Scientist: The target is dimethylallyltransferase from Photobacterium.

Target sequence: MYKISKTDEDLKVVIPDNFSQQINQLMFELCKHSGPVTLSYLRYHQQSDGSQRRAKICYITAVSLGLNTNTAKLLAVTVELLHNASLIHDDVQDKDQKRRGQDALWVKASVEEAICLGDTLIVAAYHALSKINTPANSHLQATVCRRVMETIRGQMDDLSPQLPLTEQSYTLIATNKAAPLLSLSVELPALLAGEPSLAKALSNAASSFALAYQFYDDLCDQAQDAINQEPNIVNIRIHELAGSLNASDEDIGTAKDDIKRKILILLDQATSSLAPLPIEATVILQQTIKELKIRIEG

Starting minibinder: SDDDPYFDEEYYKDLKEYLESLDMDNMTKRQMRQLLMVVLSLGKGNFVDYTEEEIEKLAGMTKDEIMAFIKKKYPKEYKKMMKALQ

In silico complex, binder last:
């Protein structure tokens, strides 16, 4: 069961106890024409089972807006397929050896086979959309295409960034990499519910949150990213303050405090975007924002 | 749970056709790894890293030995696979 505060009467949507398994099974079903080898690689990838946060947000948002549970699962699996495709392809492109404690698929199998699985997952996302009987289907597909292209643009820019990286240029790359699929998680349910103004407002809040979460990850990874020479917003700020990544402990602390403040501003922007909206549509995003605020302040 | 709907009749037909298509005497290392991953996927995500020696041992099996391995370790899946072929 997805764990949301149970004391809040406004949280009336319950995720099935086996939701993560249901999503994984649906992913497998949607890919079944790809053959036993590709399906075995999907099973391998699913073994490292992530949080499925985007799928859960999408499902809760969809049911809260009155969509039936089958439609809600199809939207959730659409986003989960795209997210997992990006993970598999990103591991290849970034040469990451591990994913959630096991060998990345490209290490376990090969670059070529990992590319094939990622391609299959992207196609399966559109297979999932095709099962939704709605006159809005072409609009949903166009929206997904645009968000996927934004994600691809973010990854392309990250592979060959214009140097030197500034706070502004890093922020644009981070936004394009992190925001589009989280935005889809709330945008697709709202569009299918016939609420395009709501879809836009929810996606704006999700985008601000996604960037905040990326900056939070950078806070957590500051020292390791400096060692690995990986871009990180805190390390960019340290360099601006001290002219070197070998800055004093005081300069490092100042940079971290600056980034914490930027995260809180982004979370306030997300909250402000949600404030005028129906509470049912916003509950899961507000809880997610609240959880990150707690982590930053603790 | 015993109720894992991952594998339907169409999958077991495809699995059997895949296994029957293999030339066990002339498999590449990639083909051997693919076969291992297919067999291990029947175990509902109980994947383990195999050493090169372990891969070579599995690659030395005949088609009948692989089918016997699947039958012993994954008896429900084996039965469904055999039923799906006519």

Colleague: Nothing here has been measured; all structures and effects on binding are computed.

Scientist: The first mutant is Met37Pro. The binder's Met37, in helix 2, rests against the target's Tyr41, Tyr44 and Lys108. Would the change be worth keeping?

Colleague: No, predicted binding declines sharply. Proline reaches only Tyr41, and the binder's Arg30 stops packing against target Glu113. Proline probably both leaves the methionine's space unfilled and disrupts the helix, since it has no backbone NH to donate.

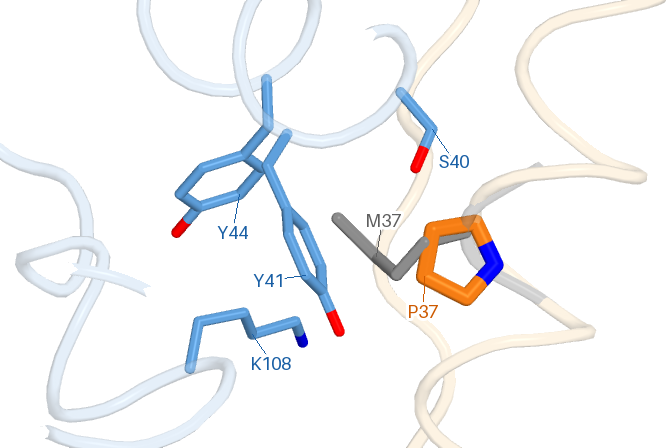
Met37Pro near target Tyr41, Tyr44 and Lys108, with the old side chain gray, the new one orange and target residues blue. Throughout, dashed lines are the polar contacts of just the one model drawn; the text goes by what most predictions agree on, which may be fewer bonds.

Scientist: Arg30, in the same helix, forms salt bridges with the target's Glu112 and Glu113. Does the Arg30Lys mutant bind more tightly?

Colleague: No, it is predicted to bind about as tightly. Lysine pairs with Glu112 and still leans on Glu113, so either positive side chain seems to suit this acidic patch. Arg30 stays.

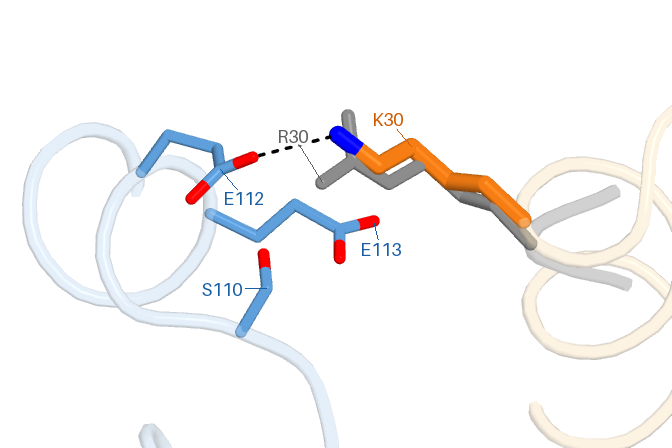
Arg30Lys beside target Ser110, Glu112 and Glu113.

Scientist: Next is Val38Glu, also in helix 2, where valine sits against the target's Pro36 and Val37. Does binding rise?

Colleague: No, predicted binding falls steeply, and the mutant has no reliable docked position. A likely reason is that glutamate would have to shed water against a nonpolar surface with nothing to balance its charge.

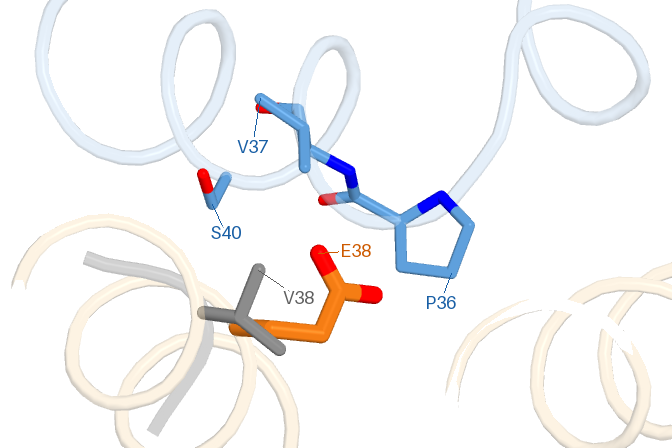
Val38Glu, overlaid on the earlier design's pose, with target Pro36, Val37 and Ser40.

Scientist: Could Phe7Tyr + Lys71Glu boost binding? Phe7, in the binder's opening loop, touches target Phe28, while Lys71 in helix 4 has no lasting contact.

Colleague: Yes, the model expects a boost, and this becomes the working design. Tyr7 still meets Phe28, Glu71 has no steady partner, and the binder's Ser41 loses a backbone hydrogen bond to target Arg43. The contacts don't explain the gain, and neither change can be credited alone.

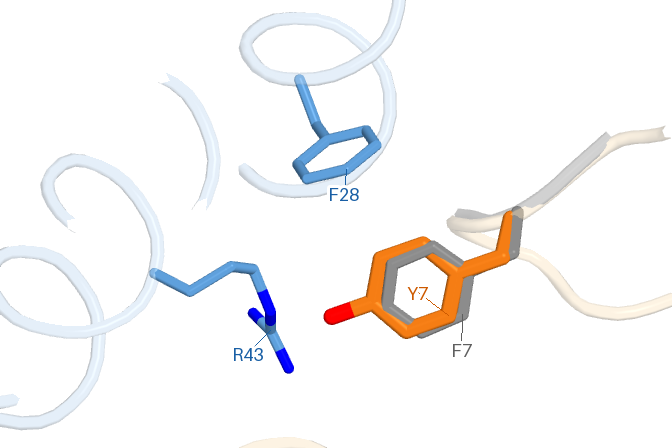
Phe7Tyr near target Phe28 and Arg43.

Scientist: That Ser41, in helix 2, now lies against the target's Ser40. Would Ser41Arg be worth adopting?

Colleague: No, computed binding declines. Arginine reaches target Arg43 and hydrogen-bonds to Gln47, but the binder's Arg30 and Arg33 lose contacts with target Glu113, and Arg33 also leaves Ala109. A bulky positive group beside Arg43 may shift the helix, costing more than the new bond returns.

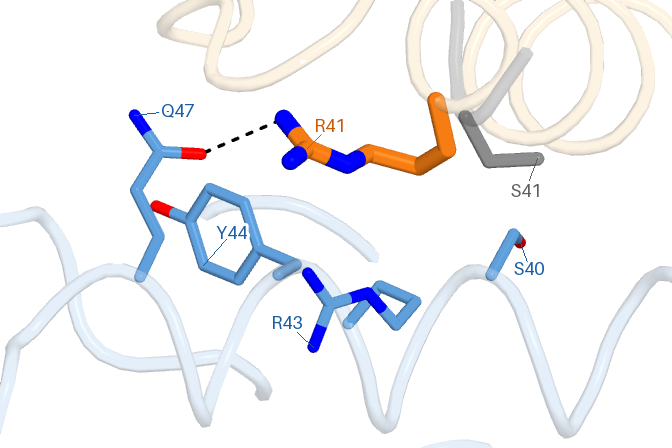
Ser41Arg among target Ser40, Arg43, Tyr44 and Gln47.

Scientist: Back to the binder's Tyr7, which rests on target Phe28. Does Tyr7Leu bind more tightly than the working design?

Colleague: Yes, it is predicted to bind more tightly, so Leu7 is carried forward. Leucine keeps the Phe28 contact, while target Arg43 gains a salt bridge from the binder's Asp4 and recovers the backbone hydrogen bond from Ser41. No ring is needed here, and leucine may let the loop settle better.

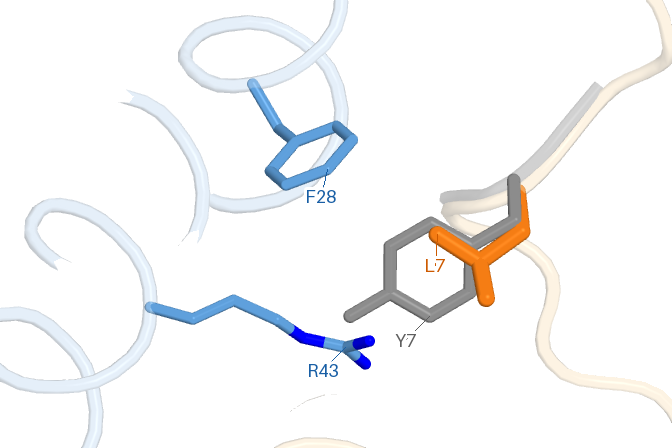
Tyr7Leu near target Phe28 and Arg43.

Scientist: Now Leu7Glu + Phe47Tyr. Leu7 touches target Phe28. Phe47, in the loop after helix 2, nestles against the target's Arg43, Tyr44 and Gln47, with a backbone hydrogen bond to Gln47. Does binding rise?

Colleague: No, it falls in the prediction. Tyr47 adds a hydrogen bond to the backbone of target Ser40 but leaves Arg43. Glu7 finds no steady partner, the Asp4 salt bridge goes, and the binder's Tyr6 and Tyr11 lose some packing. A charge beside Phe28 may unsettle the opening loop, though either change could be responsible.

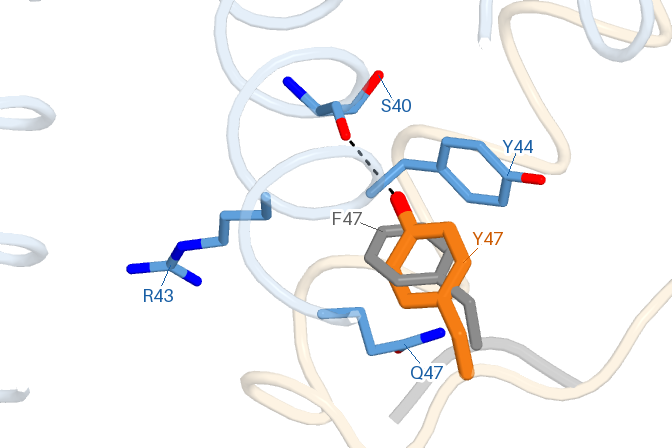
Phe47Tyr among target Ser40, Arg43, Tyr44 and Gln47.

Scientist: The binder's Leu40, in helix 2, makes no consistent contact with the target. Could Leu40Gln boost binding?

Colleague: Yes, a boost is predicted, and Gln40 joins the working design. Glutamine has no steady target contact either. Elsewhere, the binder's Val48 gains a backbone hydrogen bond to target Lys108, but Leu7 leaves Phe28, Arg33 leaves Ala109, and some acidic side chains draw closer to the target's own. The benefit is presumably indirect; these mixed shifts don't explain it.

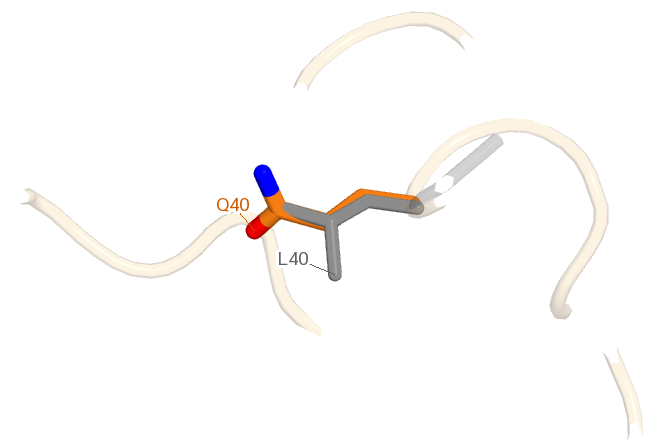
Leu40Gln, with no target residue close enough to be drawn.

Scientist: Glu10, in the binder's helix 1, now sits near the target's Glu29, a like charge. Is Glu10His worth keeping?

Colleague: Not especially; predicted binding barely changes. Histidine removes that pairing and rests on target Lys32. The repulsion may have been weak, perhaps screened by water, and Glu10 remains.

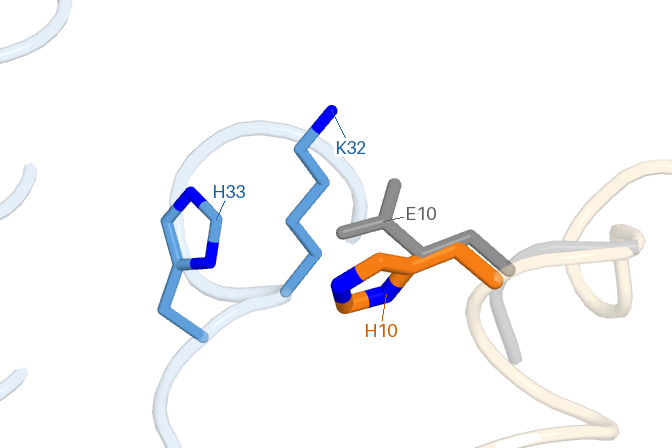
Glu10His beside target Lys32 and His33.

Scientist: Take Leu7Met + Tyr18Gln. Leu7 now only grazes target Arg43, and Tyr18 in helix 1 covers the target's Pro36 and Val37. Does this mutant bind more tightly?

Colleague: No, less tightly, by the model's estimate. Met7 reaches Phe28, while Gln18 keeps Pro36 but loses Val37. Poorer coverage of that nonpolar patch could be the cost, but the methionine's part can't be separated out.

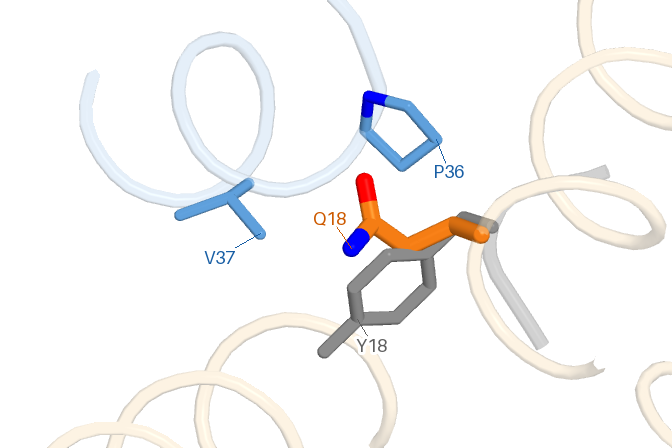
Tyr18Gln beside target Pro36 and Val37.

Scientist: Then Tyr6Ala + Tyr18Glu. Tyr6, in the opening loop, spans the target's Asn24, Gln25, Phe28 and Arg43, and hydrogen-bonds to the Gln25 backbone. Tyr18 again covers Pro36 and Val37. Does binding rise?

Colleague: No, predicted binding stays roughly flat, so both tyrosines remain. Ala6 touches Phe28 and makes a backbone hydrogen bond to target Lys32, and Glu18 keeps both Pro36 and Val37. The binder's Leu7 returns to Phe28, and its Asn46 and Phe47 gain contacts with target Gln47. These adjustments may offset the loss of the rings.

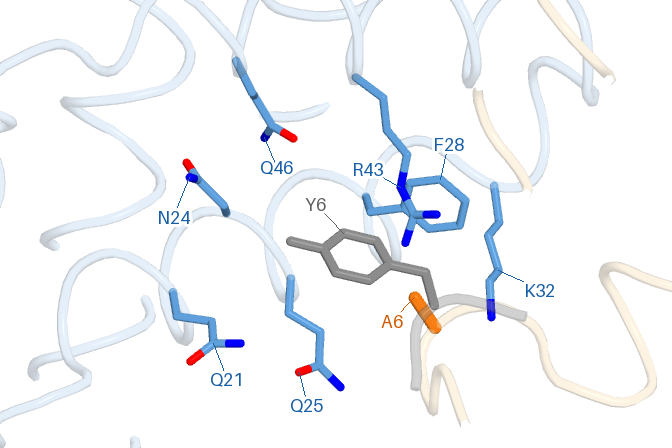
Tyr6Ala with surrounding target residues, including Asn24, Gln25, Phe28, Lys32 and Arg43.

Scientist: What about Tyr6Phe alone, at that same ring against target Asn24, Gln25, Phe28 and Arg43? Could it boost binding?

Colleague: No, binding is expected to stay level. Phenylalanine keeps the packing and loses the hydrogen bond to Gln25, suggesting that the hydroxyl adds little. The working design is unchanged.

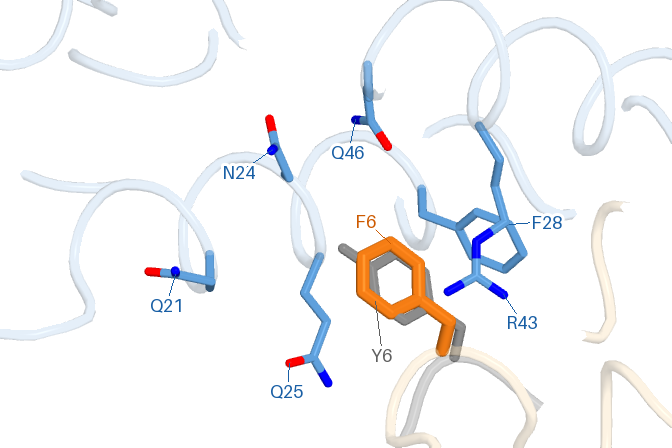
Tyr6Phe among target residues including Asn24, Gln25, Phe28 and Arg43.

Scientist: Asp4, in the same loop, has its salt bridge with target Arg43. Would Asp4Gln be worth adopting?

Colleague: Not especially; computed binding hardly moves, and Asp4 stays. Glutamine just brushes Arg43, and the binder's Tyr6 loses some packing. However, the backbone of the binder's Gly43, Lys44 and Gly45 now hydrogen-bonds to that arginine, which may compensate.

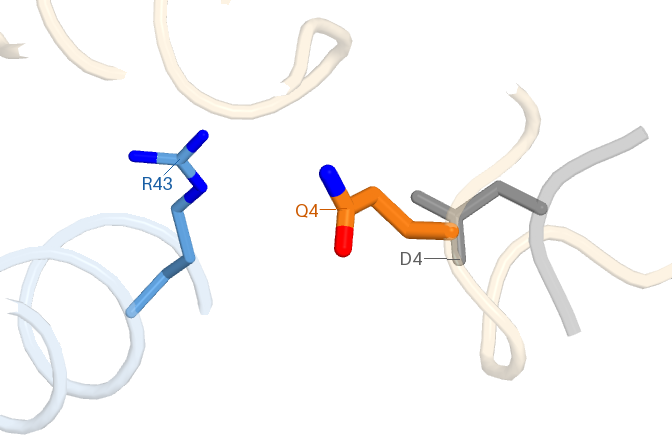
Asp4Gln beside target Arg43.

Scientist: Its neighbor Pro5 lies against target Gln25. Does the Pro5Asn mutant bind more tightly?

Colleague: No, about equally in the prediction. Asparagine makes only glancing contact with Gln25, so the proline's packing probably contributes little. The change is not kept.

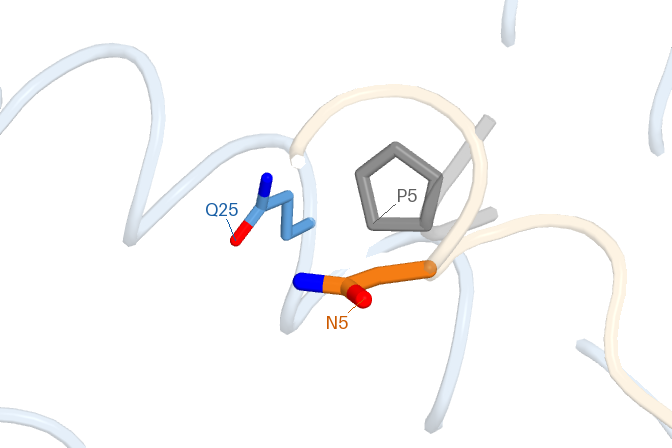
Pro5Asn beside target Gln25.

Scientist: Which design comes out best overall?

Colleague: The one carrying Phe7Leu + Leu40Gln + Lys71Glu. It is predicted to bind far better than the start, with a confidently modelled interface.

Final sequence: SDDDPYLDEEYYKDLKEYLESLDMDNMTKRQMRQLLMVVQSLGKGNFVDYTEEEIEKLAGMTKDEIMAFIEKKYPKEYKKMMKALQ

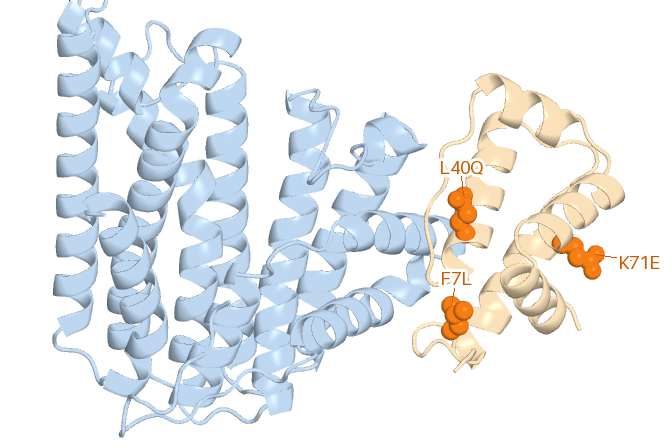
The final complex, with the target pale blue, the binder pale orange and side chains that differ from the start as orange spheres.

Scientist: So what does this target want from a binder?

Colleague: The predictions favor a nonpolar core on an intact helix 2: Met37 against the target's Tyr41, Tyr44 and Lys108, and Val38 against its Pro36 and Val37. Proline at binder position 37 and glutamate at 38 are the clearest things to avoid. Position 41 does better with small serine than with arginine, and position 30 accepts arginine or lysine opposite target Glu112.

Around that core, the binder's Tyr11 covers target Phe28, Pro36 and Leu39, and Phe47 sits on Arg43, Tyr44 and Gln47, though neither is changed in isolation. The predictions favor leucine over tyrosine at binder position 7 and glutamine over leucine at 40, apparently through indirect effects. Glu71 comes along without separate evidence. Positions 4, 5, 6 and 10 tolerate the changes tried, as does 18 in one pairing, and an added hydrogen bond alone is no assurance of better predicted binding.